Client: The target is an SRPBCC family protein from a Chloroflexota bacterium: MAIDTEVSIHIDAPPARVYELVADISRMGEWSPETYRTEWIDEAAGAVPGARFKGYNRYGRIKWATTFEIEAADPGRQLSFATRFGKKTVGTRWSFALRPEGGGTELTQTRENLWTSRVVRGFEAVFMRGHEASFEASMRQTLERIKAAAEAKAAAQA

The starting binder is a nanobody, numbered sequentially along its chain: QVQLVESGGGVVQAGGSLRLSCAASGSLSRILASAWYRQAPGNVRRLVAAILDIFGLKNYEDSVRGRFTISRDNAENTVSLQMNSLKPEDTAIYYCNVFVENDDDDDDEESWGQGTQVTVSS

Backbone model:
């Protein structure tokens, strides 16, 4: 299992500003075309390692919910979280990496599919055709929306 | 190892109902996903209905939507398929397929049942 999708974008805003948008899980529905709503669970209040949140997702007419756990949350540098099922299994890892770039930020998002099953693959093949091929486009849209938000705010403050 | 016991098949008149059951036992801590497939004579095995428990998601093949209901009983580790308004076209061998979390290692297991015959007569 390896990183199956990676997209990057340049954002004309400082890494700290970009991180604020990325780490605010409550705003995921503003960026992602797939995850339309999120909520912290288990009394979590923000992005720290071990914090868990529930994401509500859609693809076409299919809607589902997933529990994510924050794995890394380094302000201005990275945020990662993964789906977990069972006591040992990490299914999909999502990561945002931030690097200073020319007075702004290079924001990279990656998706890594760590494990899957024949039942899950069969379901997707029959009921969710094109979902796997759609990840690059949906991840690029996510980054573009974050870019737009970060740059609009930075311009207002200038 | 996980063992699956399928039951509930048989012969029924068109318009009738059957309930298929698939019970999982063995060294498992929980079912993570489950499905029913069917195979009519001379055809390939096709997905009928599935529950992805880990995502709270279920769906049905179009020809059975509204007539069939897949469900899961967590206390009994049982997956069921309620089949109403049966048609001759539903005649097939029905197979249970489950994916389980194993108690003893990092590898999760997938199992198939042996199949149960459903015959719908005119």

Where do they meet?

Consultant: The structures and binding effects here are all predictions, with no measurements behind them. The site includes a target helix bearing Val119, Val120, Phe123, Val126 and Phe127, strand residues such as Trp64 and Phe85, and loop residues Trp115 and Ser117. The binder's CDR2 spans the helix and strands, while CDR3 lies by the loops.

Client: In CDR2, the binder's Asn59 rests against target Phe123 and Phe127. True or false: Asn59 to Met strengthens predicted binding.

Consultant: False; predicted binding gets weaker. The variant has no reliable pose, so its contacts are unknown. Methionine often suits aromatic neighbors, but may be too long here.

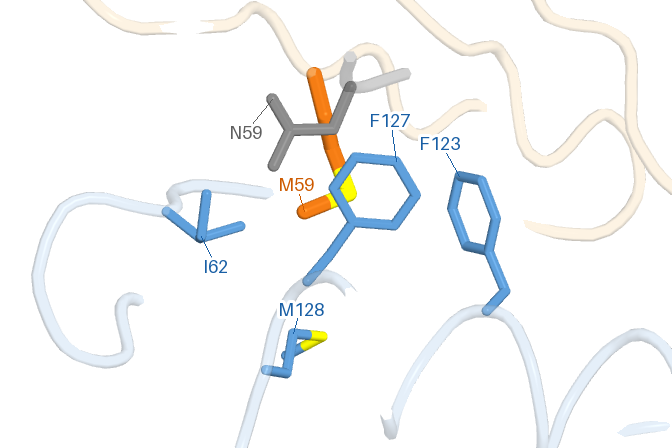
Asn59 to Met near target Phe123 and Phe127, with the old side chain gray, the new one orange and target residues blue. Here and below, any dashes link polar atoms that lie close in one sampled model; a bond that most other predictions lack is treated as absent in the text.

Client: How is modelled binding affected by Asn59 to Leu, beside the same two rings?

Consultant: Negatively, and again the binder's placement is uncertain. Leucine is close to asparagine in shape, so losing the polar amide may matter more than length. Asn59 stays.

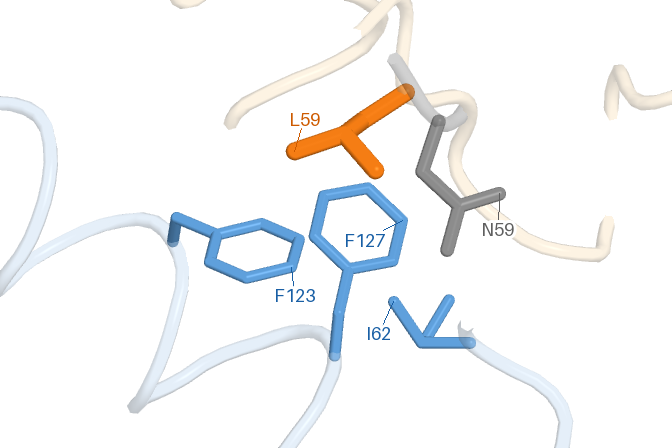
Asn59 to Leu, with target Ile62, Phe123 and Phe127.

Client: The binder's Leu52, also in CDR2, touches target Val120 and Phe123. Tell me whether Leu52 to Tyr affects predicted binding.

Consultant: It seems to: binding weakens in the prediction, and no convincing pose emerges. A rigid phenol ring may not fit where leucine meets the helix.

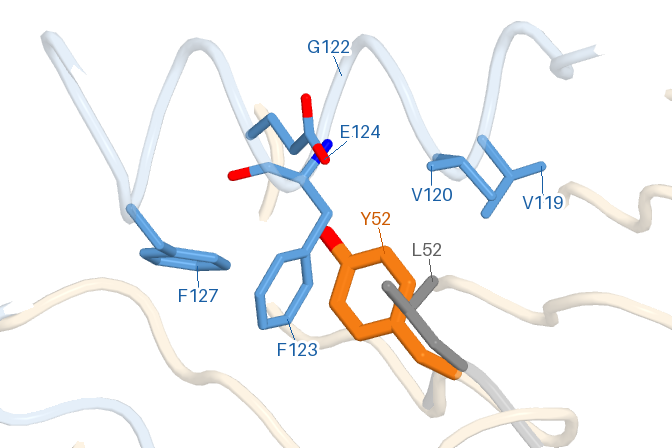
Leu52 to Tyr, laid onto the earlier design's pose, near target Val120 and Phe123.

Client: The binder's Phe55 lies against target Trp64 and Thr66. Does Phe55 to Val strengthen computed binding?

Consultant: No, computed binding gets weaker, without a dependable pose. Valine probably cannot cover the strand surface that a ring reaches. The starting design remains the parent sequence, the best so far and the base for the next variant.

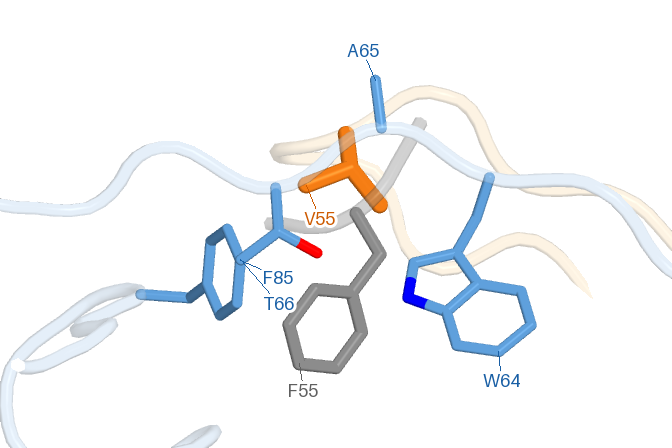
Phe55 to Val, with target Trp64 and Thr66.

Client: Take that Phe55 again, along with CDR3's Phe99, which contacts target Trp115 and Ser117. Could Phe55 to Tyr with Phe99 to Ala give a tighter predicted hold?

Consultant: Yes, a much tighter predicted hold, and this becomes the parent sequence. Tyr55 keeps the Trp64 contact, Ala99 keeps Trp115, and the binder's Asp53 now meets target Phe85. Retaining a ring at 55 while removing bulk at 99 may let the binder settle better, but neither substitution can be credited alone.

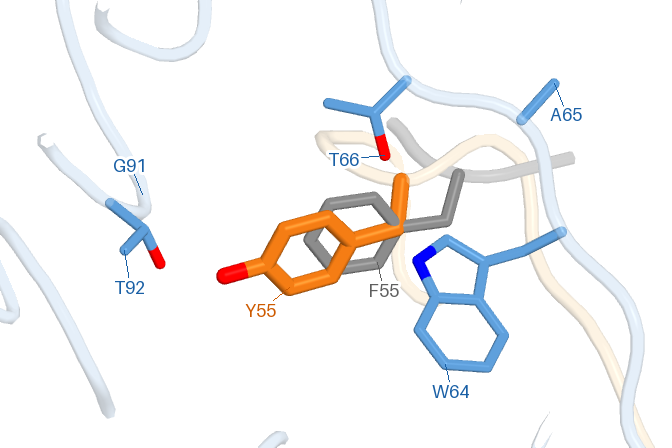
Phe55 to Tyr, with target Trp64, Ala65 and Thr66.

Client: Val98 in CDR3 only grazes target Val119. True or false: Val98 to Thr improves modelled binding.

Consultant: False; modelled binding gets far weaker. Thr98 grazes Val119 just as lightly, but the binder's Ala99 loses target Trp115. That hardly explains so large a drop. Perhaps valine supports the base of CDR3 in a way polar threonine cannot.

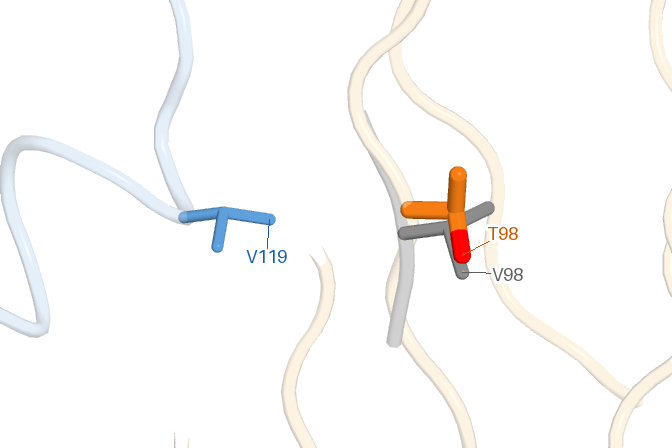
Val98 to Thr beside target Val119.

Client: In this parent sequence, CDR3's Asp108 has no lasting contact with the target. How is predicted binding affected by Asp108 to Val?

Consultant: Negatively, even though Val108 gains a contact with target Trp115. The contacts don't account for the loss, though aspartate's charge or its influence on loop shape might. Asp108 stays.

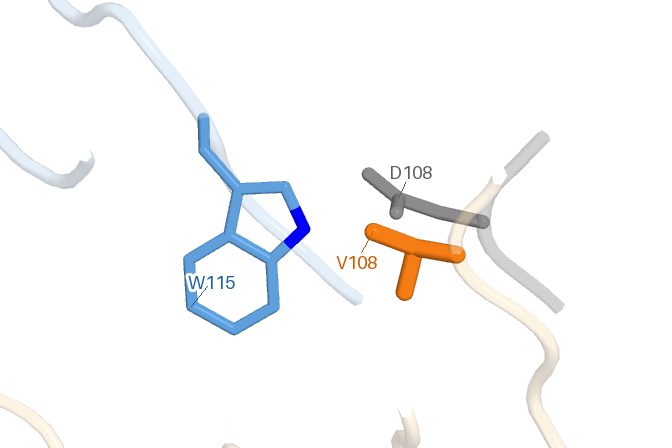
Asp108 to Val beside target Trp115.

Client: The binder's Tyr55 leans on target Trp64. Tell me whether Tyr55 to Asn affects computed binding.

Consultant: It seems to: computed binding weakens greatly, and the pose becomes uncertain. Together with the valine result, this suggests that position 55 needs an aromatic ring, which neither a small polar nor a small hydrophobic side chain replaces.

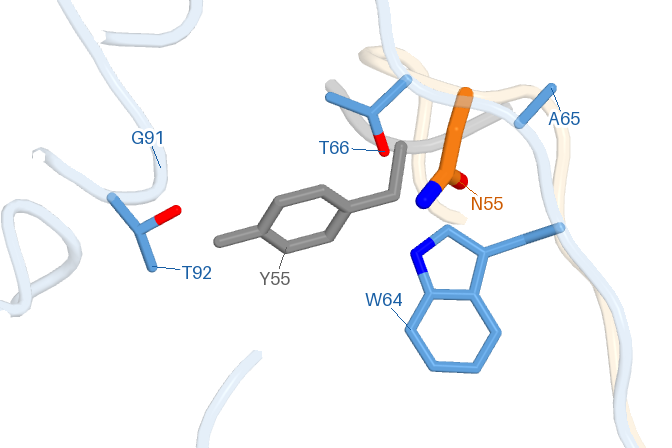
Tyr55 to Asn, with target Trp64, Ala65 and Thr66.

Client: The binder's Leu52 now touches target Val119, Val120 and Phe123, and its Asn59 still meets Phe123 and Phe127. Does Leu52 to Val with Asn59 to Leu strengthen predicted binding?

Consultant: No, predicted binding gets much weaker. Val52 loses Val119, Leu59 keeps both phenylalanines, and the binder's framework Leu47 picks up Phe123. Leu59 is unfavorable alone in the starting design, so it probably contributes, but the shorter reach of Val52 may cost something too.

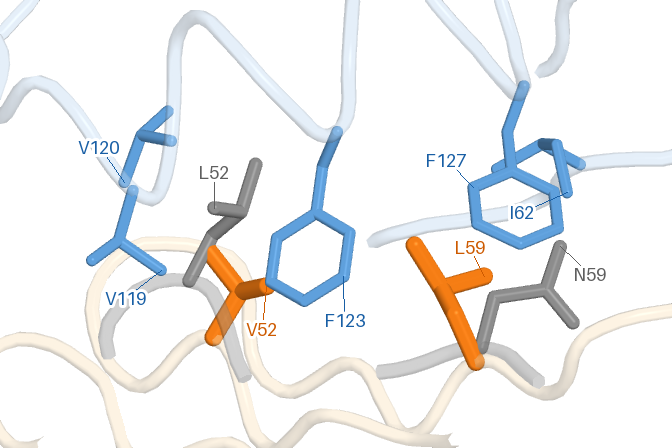
Leu52 to Val and Asn59 to Leu, with target Val119, Val120, Phe123 and Phe127.

Client: With the binder's Asn59 against target Phe123 and Phe127, could Asn59 to Tyr give a tighter modelled hold?

Consultant: No, a far looser modelled hold, with no trustworthy pose. Methionine, leucine and tyrosine all fare worse here, which suggests the position favors a compact polar side chain despite its aromatic neighbors.

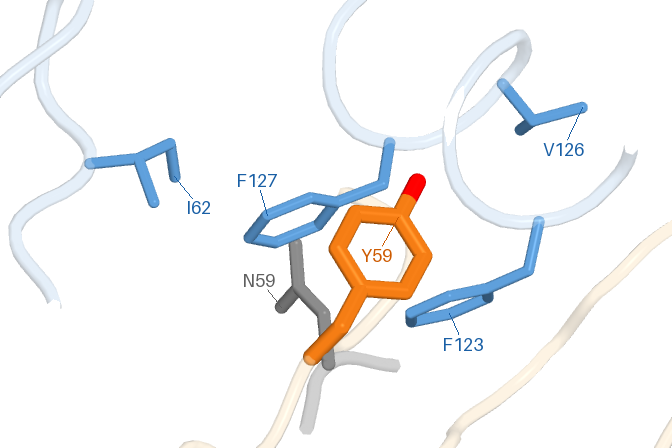
Asn59 to Tyr, with target Ile62, Phe123 and Phe127.

Client: Leu32 in CDR1 and Ile54 in CDR2 both contact target Phe85 and Trp115. True or false: Leu32 to Phe with Ile54 to Val strengthens predicted binding.

Consultant: False; predicted binding gets weaker. Both keep those partners and Phe32 adds target Ser117, but the binder's Ala99 loses Trp115. Enlarging one side chain and trimming the other may upset their shared fit, though the fault could lie with either.

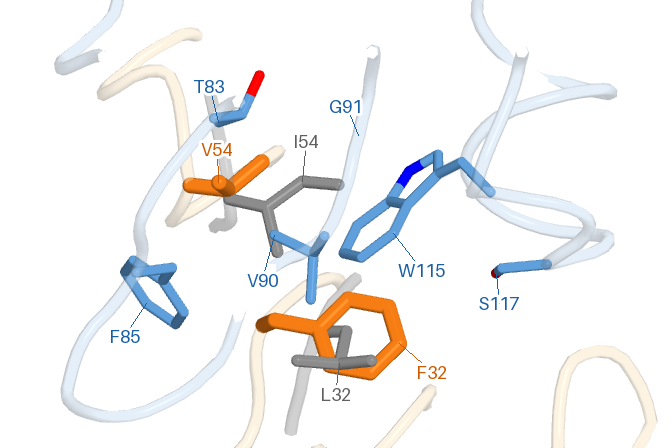
Leu32 to Phe and Ile54 to Val, with target Phe85, Trp115 and Ser117.

Client: Ala50 in CDR2 sits against target Phe123. How is computed binding affected by Ala50 to Arg?

Consultant: Very negatively, and no credible pose is found. A long, charged side chain probably has neither room nor a partner on this hydrophobic face of the helix. Ala50 stays.

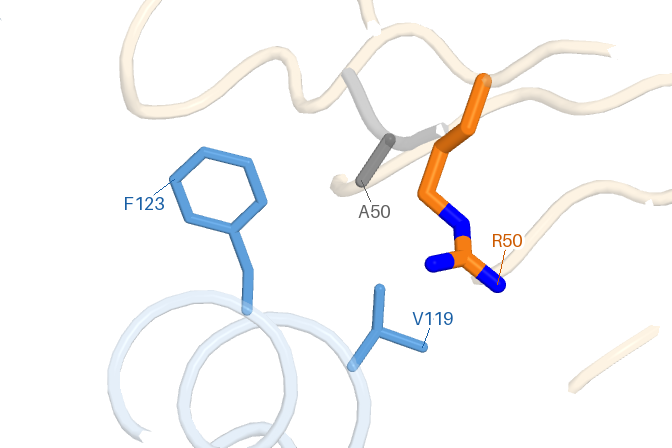
Ala50 to Arg, with target Val119 and Phe123.

Client: In CDR3, Asn102 makes no consistent target contact. Glu110 touches target Ser117 and Arg118, forming a salt bridge with Arg118 and a hydrogen bond to its backbone. Tell me whether Asn102 to Leu with Glu110 to Asp affects predicted binding.

Consultant: It seems to: predicted binding improves, and both substitutions enter the parent sequence. Leu102 has no consistent contact either. Asp110 keeps the packing and the backbone hydrogen bond but drops the salt bridge, so that bridge appears dispensable. The contacts don't show why the pair helps or which member matters.

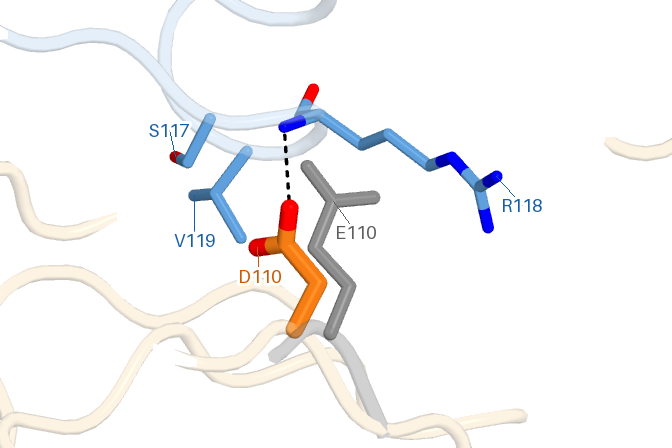
Glu110 to Asp, with target Ser117, Arg118 and Val119.

Client: The binder's Asp110 now lies against target Ser117 and Arg118, bonded to the latter's backbone. Does Asp110 to Pro strengthen modelled binding?

Consultant: No, modelled binding stays about the same, so Asp110 is retained. Pro110 makes a backbone hydrogen bond to Arg118, while the binder's Glu109 takes over the contacts with Ser117 and the Arg118 backbone. Binder Asp107 replaces Asp108 in hydrogen bonding to target Trp115, and binder Asn97 loses target Val119. Neighboring acidic residues seem able to compensate.

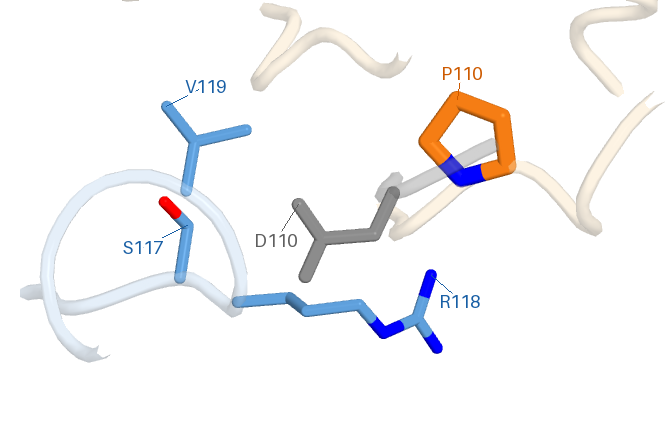
Asp110 to Pro, with target Ser117, Arg118 and Val119.

Client: Leu57 in CDR2 touches target Ile62, Trp64 and Phe123. Could Leu57 to Thr give a tighter predicted hold?

Consultant: Yes, a tighter predicted hold, and it joins the parent sequence. Thr57 keeps Trp64 and Phe123 and hydrogen bonds to the backbone of target Lys63. The binder's Tyr55 gains a backbone-to-backbone hydrogen bond with target Ala65, and its Asn59 takes over Ile62. A smaller side chain with a hydroxyl likely lets CDR2 pair with the strand's edge.

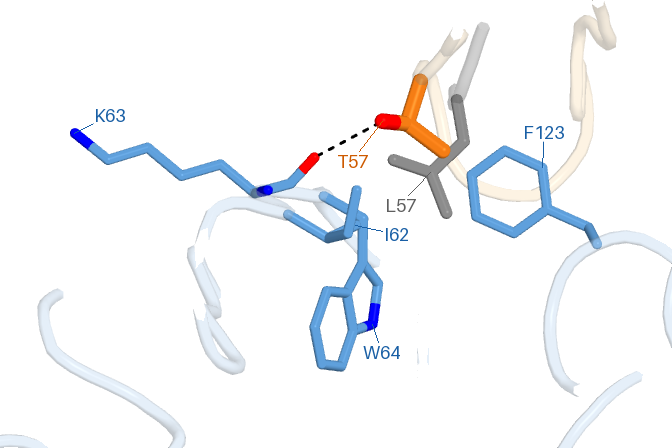
Leu57 to Thr, with target Ile62, Lys63, Trp64 and Phe123.

Client: Next door, the binder's Gly56 only brushes target Ala65. True or false: Gly56 to Glu strengthens computed binding.

Consultant: True, computed binding improves, making this the new parent sequence. Glu56 rests on Ala65 and forms a salt bridge with target Lys54, while the binder's Tyr55 gains target Val120. Glutamate probably helps by reaching a complementary charge that glycine, with no side chain, leaves unused.

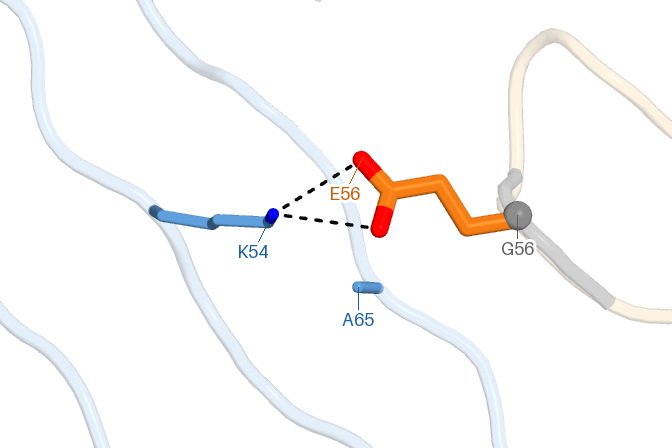
Gly56 to Glu, with target Lys54 and Ala65.

Client: The binder's Leu52 contacts target Val120 and Phe123. Its Thr57 touches Trp64 and Phe123 and bonds to the Lys63 backbone. How is predicted binding affected by Leu52 to Val with Thr57 to Ala?

Consultant: Negatively, so the parent sequence stands. Val52 keeps only Phe123, and Ala57 keeps only Trp64, losing the hydrogen bond. The binder's Tyr55 also parts from Val120. Shortening both side chains plausibly loosens CDR2 from helix and strand, but their separate costs are unknown.

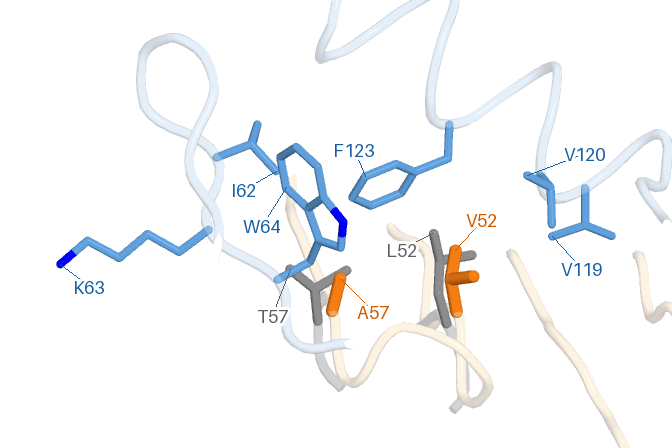
Leu52 to Val and Thr57 to Ala, with target Lys63, Trp64, Val120 and Phe123.

Client: Which design is best overall?

Consultant: The one carrying Tyr55, Glu56, Thr57, Ala99, Leu102 and Asp110, which has a confidently modelled interface and far better predicted binding than the start: QVQLVESGGGVVQAGGSLRLSCAASGSLSRILASAWYRQAPGNVRRLVAAILDIYETKNYEDSVRGRFTISRDNAENTVSLQMNSLKPEDTAIYYCNVAVELDDDDDDEDSWGQGTQVTVSS

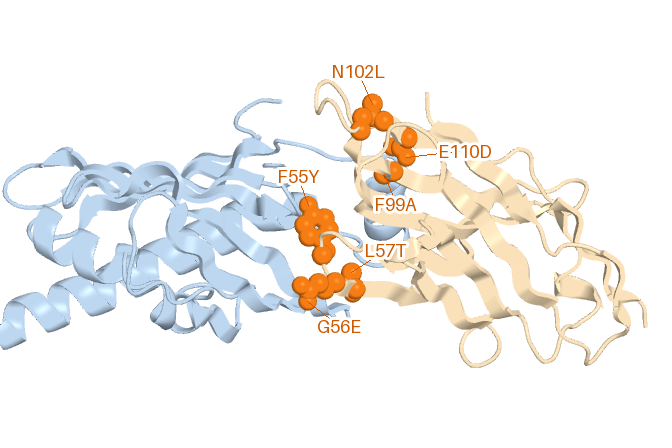
The final complex, with the target pale blue, the binder pale orange and side chains that differ from the start as orange spheres.

Client: What does this target want from a binder?

Consultant: The predictions favor a close-fitting CDR2. Against the target helix, that means small Ala50, medium-sized Leu52 and polar Asn59, supported by framework Leu47. Along the strands, they favor a ring at 55 for target Trp64, an acid at 56 for target Lys54, and threonine at 57 for the target's Lys63 backbone.

The binder's aliphatic Leu32 and Ile54 cover target Phe85 and Trp115. In CDR3, the favored design keeps Val98, has small Ala99 against target Val119, and uses Asp105 and Asp108 to pair with target Lys88. Position 110 is more forgiving, with the hydrogen bond to target Arg118's backbone persisting across glutamate, aspartate and proline.

The predictions argue against arginine at 50, tyrosine at 52, losing the ring at 55, larger or greasier residues at 59, threonine at 98 and valine at 108. Much of this site is hydrophobic, yet the clearest single-substitution gains in predicted binding come from well-placed polar groups.